# Reading the interface of a helical minibinder, one mutation at a time

A tryptophan on a loop was the most distinctive residue of this site on the target, a large polyvalent protein associated domain-containing protein. The site also took in a strand leading to a histidine, and the first few residues of the chain. The binder was a helical minibinder of 86 residues.

Target sequence: MAYVSQEKKKELAVGIKKVLKKYKMKGTIAVNNHSTLVVNLKSGPINFAAQSSHYQVNPYHVESQWTGVAKEFLLELLEAMKGEGTGWFDKSDIMTDYFHTAWYNDINIGKWNKTYELTA

Starting binder: SAEERAVEQHLARLQRGLDEDISEARRQGKRGRGLRRLERLDRRVRRMRHRAARVTSRAEASRLDEEAEDVNERMNEAWREILAAQ

Computed backbone of the complex, before any changes:
Amino acid sequence: MAYVSQEKKKELAVGIKKVLKKYKMKGTIAVNNHSTLVVNLKSGPINFAAQSSHYQVNPYHVESQWTGVAKEFLLELLEAMKGEGTGWFDKSDIMTDYFHTAWYNDINIGKWNKTYELTA
Amino acid sequence: SAEERAVEQHLARLQRGLDEDISEARRQGKRGRGLRRLERLDRRVRRMRHRAARVTSRAEASRLDEEAEDVNERMNEAWREILAAQ
């Protein structure tokens, strides 16, 4: 069963905040349903070119769905969310919709009621 | 409306998670404060879903979504208590 504790979130937050600062992004870090580490992106200079005022990133398709600085940022952010040597594993087979990971990682570009703000 | 659907989907996910947690805690015989907290949260979410069906404004939907976020945090705390059960 996927699980991520508040202690694990605090441990990973150090690296996540460094990536956010590097790209001048503002966001929050949360745990959903004790199983999912969530980064909510609120504002920043990256233009994600989304079709809507909010978007949930597919962590398994970043390489194919994103380009440029957006791709670079999202890959670095996902690596920080996984955390080297922190007990991360992913034994999923997405070809058969089988998911078996230490915890789930979600990245949201804005929310339906608080859209992502593109800064200068 | 899109706002009503977004809030309802959030609450539906919470309710499914609570049902799963309650069922698992009962199966493991984990009786105590953690389970009682989950059961209270389940009743709270049922009432919130009733309110969600009557939402008439974006502001009301946003407030209800903030309450849903509070439920999620309390659910995390309750589950941590269940895992730590002696």
């Amino acid at each position: 069963m996927a699980y991520v504790s508040q202690e694990k979130k605090k441990e990973l937050a150090v690296g996540i905040k460094k990536v956010l600062k590097k790209y001048k992004m503002k966001g929050t870090i949360a745990v959903n349903n004790h199983s999912t580490l969530v980064v909510n992106l609120k504002s920043g200079p990256i233009n994600f070119a989304a079709q809507s005022s909010h978007y949930q990133v597919n962590p398994y398709h970043v390489e194919s769905q994103w380009t440029g600085v957006a791709k670079e940022f999202l890959l670095e952010l996902l690596e920080a969310m996984k955390g080297e040597g922190t007990g991360w594993f992913d034994k999923s087979d997405i070809m058969t919709d089988y998911f078996h990971t230490a915890w789930y990682n979600d990245i949201n570009i804005g929310k339906w009621n608080k859209t992502y703000e593109l800064t200068a | 409306s899109a706002e009503e659907r977004a809030v309802e989907q959030h609450l539906a996910r919470l309710q499914r998670g609570l049902d799963e947690d309650i069922s698992e805690a009962r199966r493991q015989g984990k009786r105590g404060r953690g389970l009682r907290r989950l059961e209270r949260l389940d009743r709270r979410v049922r009432r919130m879903r009733h309110r969600a069906a009557r939402v008439t404004s974006r502001a009301e939907a946003s407030r209800l979504d903030e309450e849903a976020e509070d439920v999620n945090e309390r659910m995390n705390e309750a589950w941590r208590e269940i895992l730590a059960a002696q």

All structures and changes in binding described here came from computation, with nothing measured. Each step was compared with the parent, meaning the best design up to that point.

Binder helix 3 ran along the site, from the target's Trp112 loop past its Val31–His34 stretch to its Tyr3. Helix 1 added contacts to target Trp112 and His34. Both chains have a position 3 at the interface, so keep an eye on which is meant.

## The Trp112 loop and the far end of helix 3

Step 1 was Glu3→Tyr in binder helix 1, where the glutamate had rested against target Trp112. The mutation seemed to help predicted binding and was carried forward. The tyrosine touched the same residue, so the gain probably came from a better kind of contact: an aromatic ring offers an indole more flat, nonpolar surface than a flexible, charged side chain does.

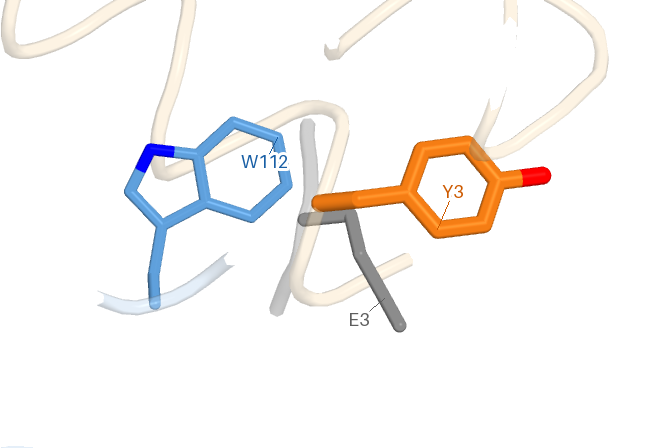
Binder Glu3→Tyr beside target Trp112, with the old side chain in gray, the new one in orange and the target in blue. Here and below, any dashes link polar atoms that lie close in one sampled model; the text follows the consensus of the predictions, so the two can differ.

Step 2 made Asn76→Leu/Leu83→Met in helix 3. Asn76 had hydrogen-bonded to the backbone of target Val31 and His34 while lying against His34, and Leu83 had touched target Tyr3. This binder was predicted to underperform the parent by a wide margin, and it could not be placed reliably on the target. Leucine cannot replace an amide's hydrogen bonds, which was a plausible cause, although the pair did not separate the two mutations.

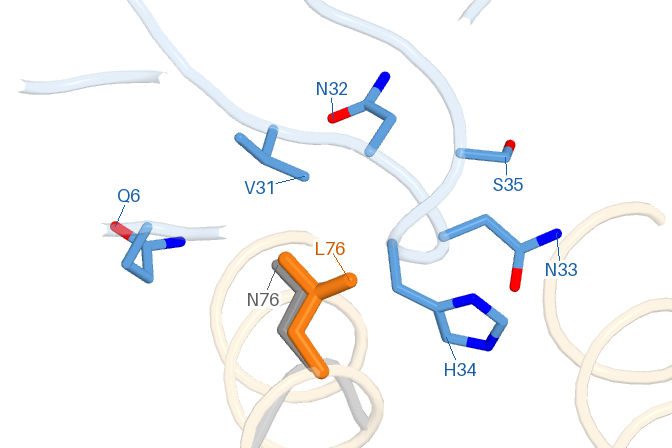
Asn76→Leu laid onto the parent's pose, near target Gln6 and Val31 through Ser35.

Step 3 tried Asn76→Thr alone, replacing the same backbone-binding amide with a hydroxyl and a methyl. The model expected binding to fall steeply, and gave no trustworthy arrangement of the complex. Polarity alone was apparently insufficient. Asparagine can donate and accept through separate atoms, and the shorter, branched threonine probably could not reach both backbone partners.

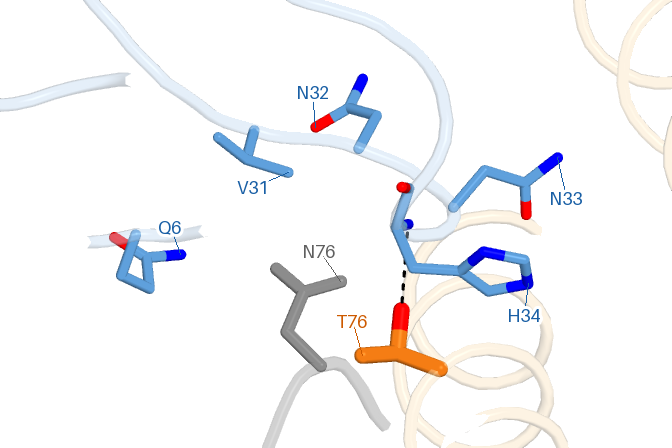
Asn76→Thr with target Gln6 and Val31 through His34.

Step 4, Leu83→Ala, shortened the binder side chain that lay against target Tyr3. It seemed to hurt predicted binding badly, leaving the binder's position uncertain. A lone methyl presumably could not cover the tyrosine ring, which suggested that this contact mattered even so close to the end of the helix.

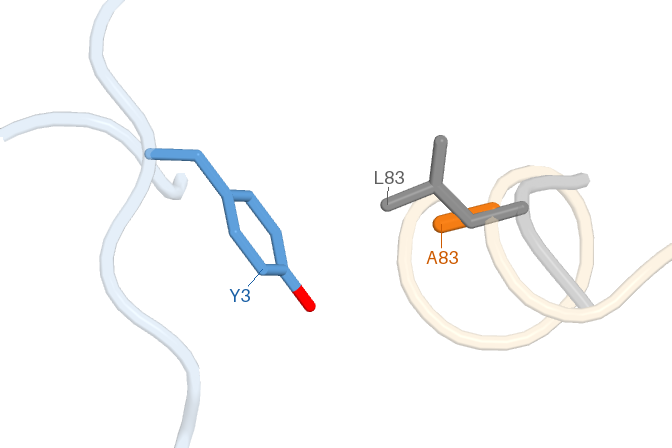
Leu83→Ala next to target Tyr3.

Step 5 combined Tyr3→Trp/Asn72→Gln. Binder Tyr3 had leaned on target Trp112, while Asn72 had hydrogen-bonded to the backbone of target Val31 and Asn33 and touched Asn32. In the prediction, this binder fell far short of the parent, with no dependable binding geometry. Glutamine's extra methylene may have pushed the amide out of register, or tryptophan may have been too bulky, but neither was tested alone.

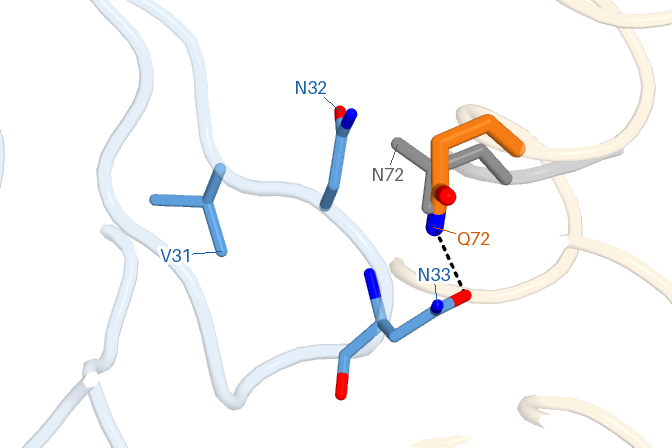
Asn72→Gln beside target Val31, Asn32 and Asn33.

Step 6, Tyr3→Phe/Ala6→Leu, changed two helix 1 residues that both touched target Trp112. For this pair, the model expected binding to fall. Both new side chains still reached the tryptophan, but binder Arg58 lost its hydrogen bond to the Trp112 backbone. One reading was that the altered packing shifted how the loop sat against the binder.

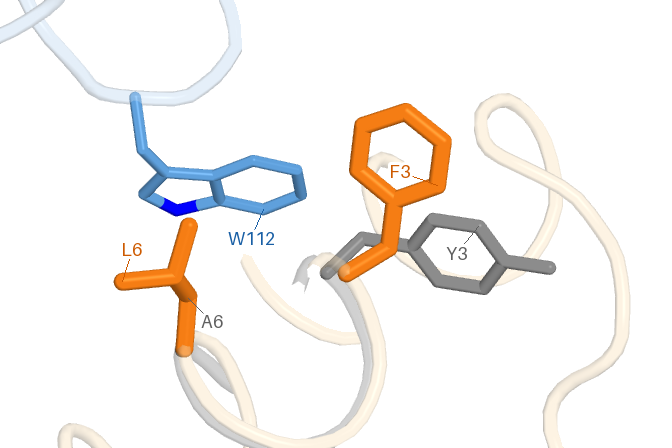
Tyr3→Phe/Ala6→Leu around target Trp112.

## Helix 1 and the surroundings of His34

Step 7 made Glu4→Arg/Glu20→Gln, at two helix 1 positions with no lasting contact with the target. The pair seemed to help modelled binding, and both mutations joined Tyr3 in the parent. Neither new residue engaged the target steadily, so contacts did not explain the gain. A less negative overall charge or a change in helix stability might have contributed.

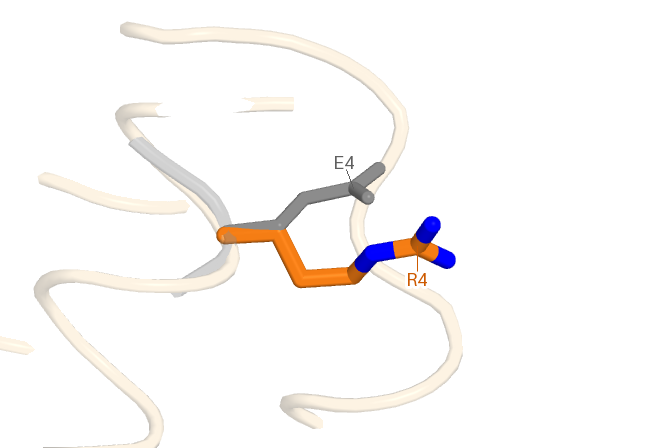
Glu4→Arg on the binder, with no target residue near enough to be drawn.

Step 8 was Asn76→Pro/Arg80→Asn in helix 3. Asn76 had held the backbone of target Val31 and His34, and Arg80 had formed a salt bridge with target Glu7. The resulting binder was predicted to trail the parent by a long way, and no reliable complex emerged. Proline lacks the side-chain amide and tends to break helices, making it the likelier culprit, though the share due to position 80 was unknown.

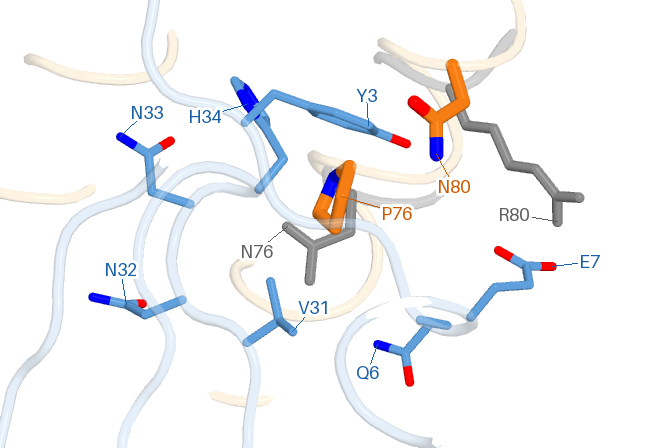
Asn76→Pro/Arg80→Asn overlaid on the parent's pose, with target Tyr3, Gln6, Glu7 and Val31 through His34.

Step 9 introduced Asp21→Phe/Glu24→Leu in helix 1. Asp21 had hydrogen-bonded to target His34 and sat against it, whereas Glu24 had only grazed target Met1. The model expected binding to drop sharply and could not settle on a placement. The two hydrophobic replacements may have both removed a polar partner for the histidine and crowded the area.

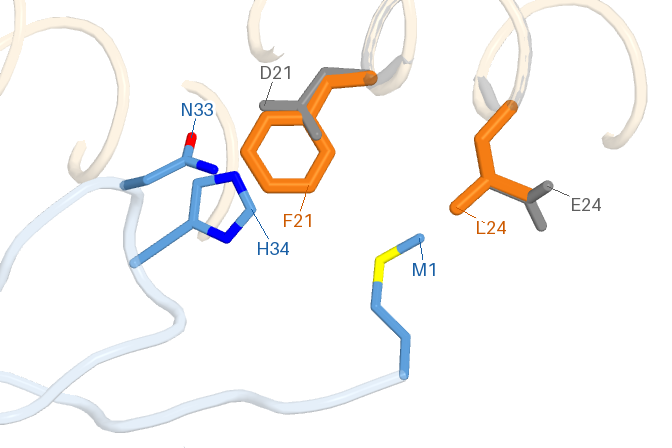
Asp21→Phe/Glu24→Leu superimposed on the parent's pose, near target Met1, Asn33 and His34.

Step 10 changed only that histidine partner, with Asp21→Gln. This seemed very damaging to predicted binding, and the docking was again uncertain. Glutamine can form hydrogen bonds, but it is longer and neutral. Taken with the phenylalanine variant, this suggested that target His34 preferred aspartate's short reach, its negative charge, or both.

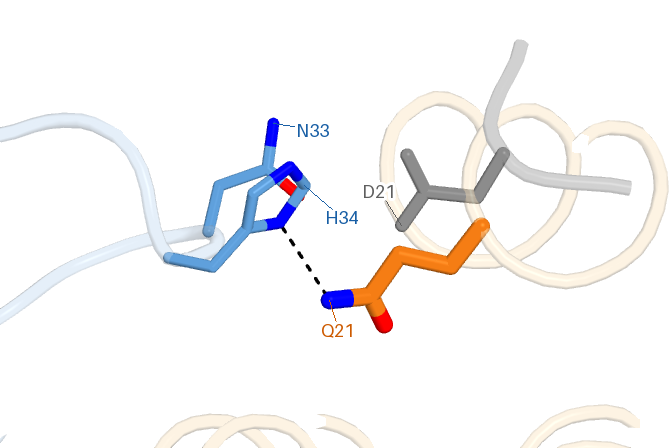
Asp21→Gln beside target Asn33 and His34.

## Around Lys111, Trp112 and Asn113

Step 11 made Tyr3→Phe by itself, removing the hydroxyl from the binder ring that lay on target Trp112. This binder matched the parent in predicted binding, and tyrosine stayed. Phenylalanine kept the contact, so the ring seemed to be the useful part. That also pointed to Ala6→Leu as the probable problem in step 6, although the parent had changed in between.

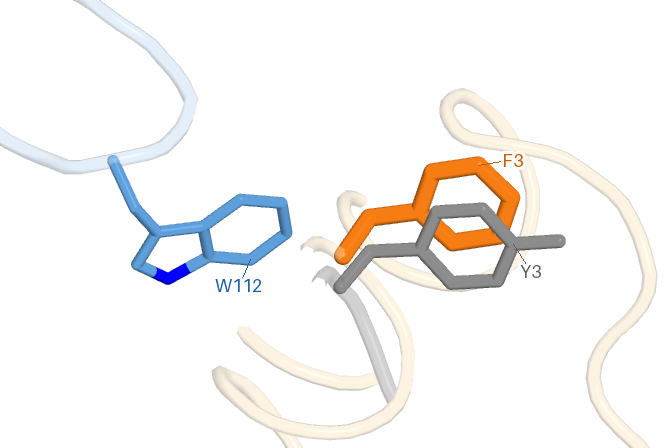
Binder Tyr3→Phe against target Trp112.

Step 12 was Glu69→Ser, at a helix 3 residue that had formed a salt bridge with target Lys111. Here the model expected binding to weaken. Serine made no persistent contact with the target, presumably because it had neither the length nor the charge to engage the lysine.

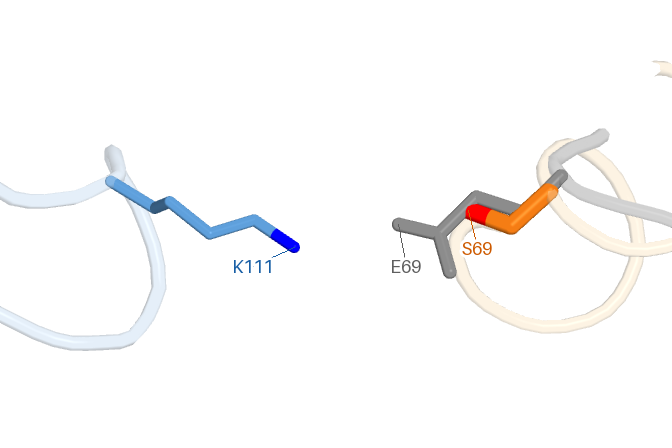
Glu69→Ser near target Lys111.

Step 13, Ser62→Thr, added a methyl to the helix 3 residue that hydrogen-bonded to target Asn113. It seemed not to matter for computed binding, and serine was retained. Threonine only brushed target Trp112 and Asn113, without the hydrogen bond. That bond may have been worth little in this parent, as often happens when water can satisfy both partners.

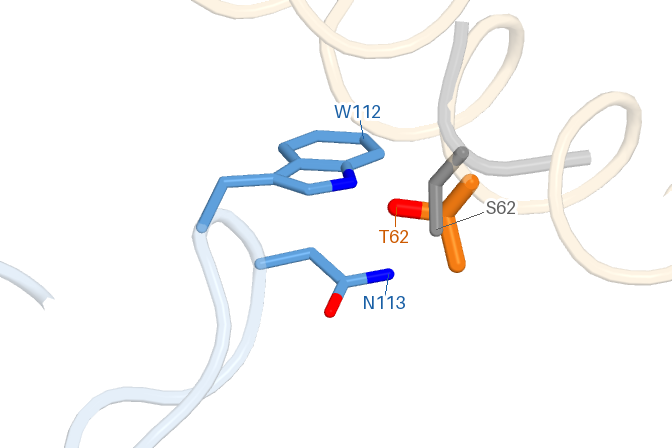
Ser62→Thr beside target Trp112 and Asn113.

## Both ends of helix 3

Step 14 paired Ser62→Tyr/Trp79→Thr. Ser62 had bonded to target Asn113, and Trp79 had nestled against target Met1, Tyr3 and His34. The double mutant was predicted to bind far less well than the parent and had no convincing placement. Losing a broad ring that spanned two target segments was a likely cause, but a bulky tyrosine at position 62 could also have interfered.

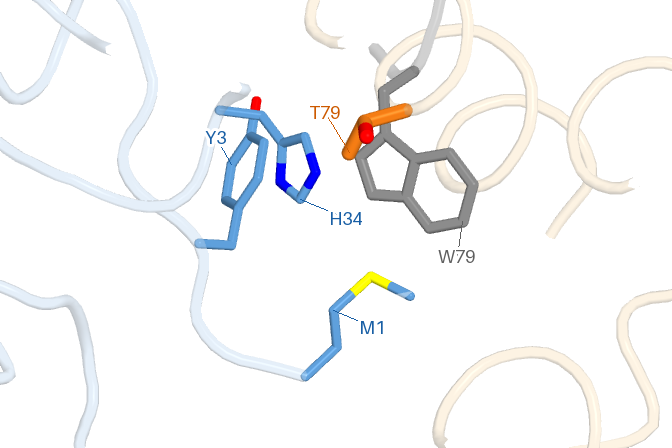
Trp79→Thr among target Met1, Tyr3 and His34.

Step 15, Arg80→Asp, reversed the charge of the binder residue paired with target Glu7. The model expected binding to rise greatly, and this variant became the parent. Asp80 gave up the salt bridge, but it hydrogen-bonded to target Tyr3 and the Gln6 backbone and rested against Ser5. Elsewhere, binder Glu66 gained a salt bridge to target Lys114, and binder Ser62 and Asn76 gained packing against target Asn113 and Val31, respectively. Binder Asn72 lost its packing against target Asn32.

Target Gln6 lay at the start of a helix, where free backbone NH groups often welcome a short carboxylate. Such an interaction may have seated the whole binder better. An existing salt bridge, then, did not mean that a position had its best residue.

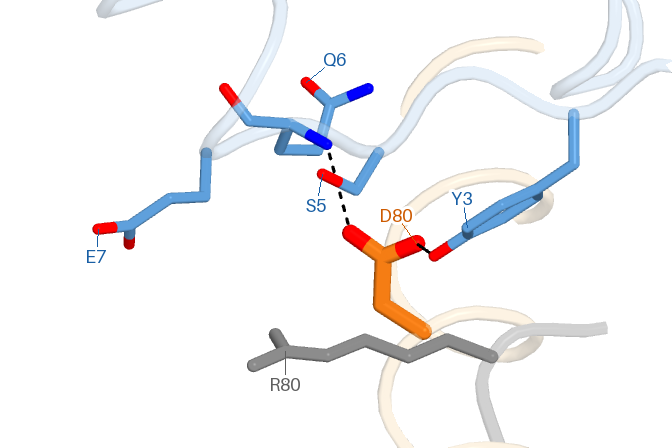
Arg80→Asp with target Tyr3, Ser5, Gln6 and Glu7.

Step 16 made Ser62→Thr/Leu83→Glu. In the new parent, Ser62 both bonded to and pressed against target Asn113, while Leu83 still covered target Tyr3. The pair seemed to hurt predicted binding. Thr62 only skimmed target Trp112 and Asn113, Glu83 stayed against the tyrosine, and the bridge from binder Glu66 to target Lys114 disappeared. A charged side chain probably suited the ring less than leucine did, although threonine's earlier neutrality might not have carried over to this parent.

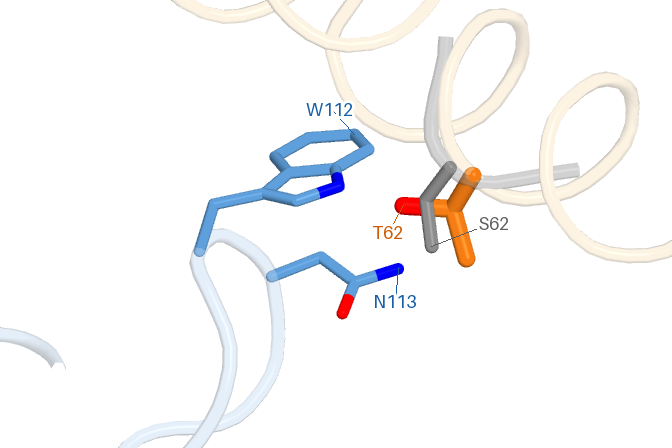
Ser62→Thr near target Trp112 and Asn113.

## Facing Asn33 and His34

Step 17 was Gly17→Glu in helix 1, where glycine had made only glancing contact with target Asn33. This binder was computed to underperform the parent severely. Glu17 lay against Asn33 and binder Asn72 gained a hydrogen bond to target Asn32, but binder Met75 and Asn76 lost their packing against target Asn33 and His34, respectively. The added side chain probably took up room the loop needed, disturbing better contacts than it created.

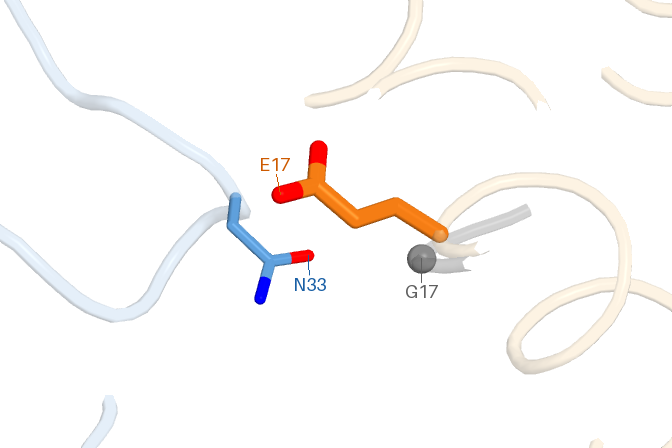
Gly17→Glu beside target Asn33.

Step 18 combined Asn76→Leu/Trp79→Gln. Asn76 had touched target Val31 and His34 and bonded to their backbone, and Trp79 had lain against target Tyr3 and His34. The model expected a large fall in binding and offered no credible docked structure. Losing the amide and the aromatic surface together probably undermined this end of the interface, though their separate costs could not be told apart.

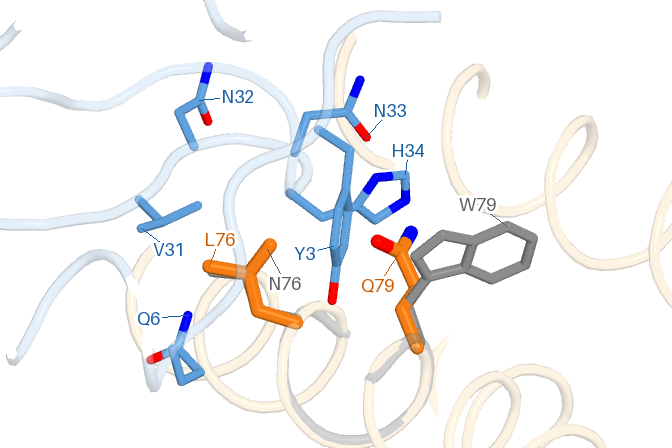
Asn76→Leu/Trp79→Gln laid onto the parent's pose, with target Tyr3, Gln6 and Val31 through His34.

## The whole interface

The best design overall was the one from step 15, carrying Glu3→Tyr/Glu4→Arg/Glu20→Gln/Arg80→Asp. It was predicted to bind far better than the starting binder, and its interface was modelled with confidence.

Final binder: SAYRRAVEQHLARLQRGLDQDISEARRQGKRGRGLRRLERLDRRVRRMRHRAARVTSRAEASRLDEEAEDVNERMNEAWDEILAAQ

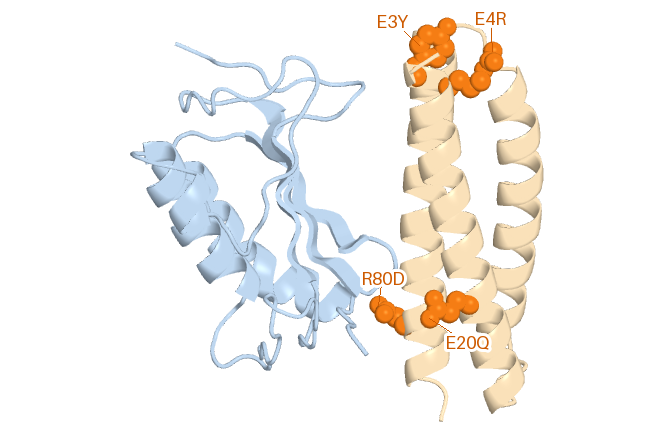
The whole final complex, with the target in pale blue, the binder in pale orange and the side chains that differ from the start as orange spheres.

At the centre of the site, the predictions favored short polar side chains on the binder: Asn76 against the backbone of target Val31 and His34, and Asp21 beside His34. Even polar replacements were costly at both. Binder Asn72 and Trp79 also looked worth keeping, although they were only changed in pairs. Near the target's N terminus, the predictions favored aspartate over arginine at binder position 80, and a hydrophobic Leu83 over target Tyr3.

At the target's Trp112 loop, they favored an aromatic ring at binder position 3, either tyrosine or phenylalanine, and Glu69 opposite target Lys111. Binder position 62 tolerated threonine in one background, and Arg4 with Gln20 helped as a pair without steady contacts. The predictions argued against replacing the backbone-binding asparagines, trimming the hydrophobic end of helix 3, or adding bulk where the binder was small, at Gly17 and probably at Ala6.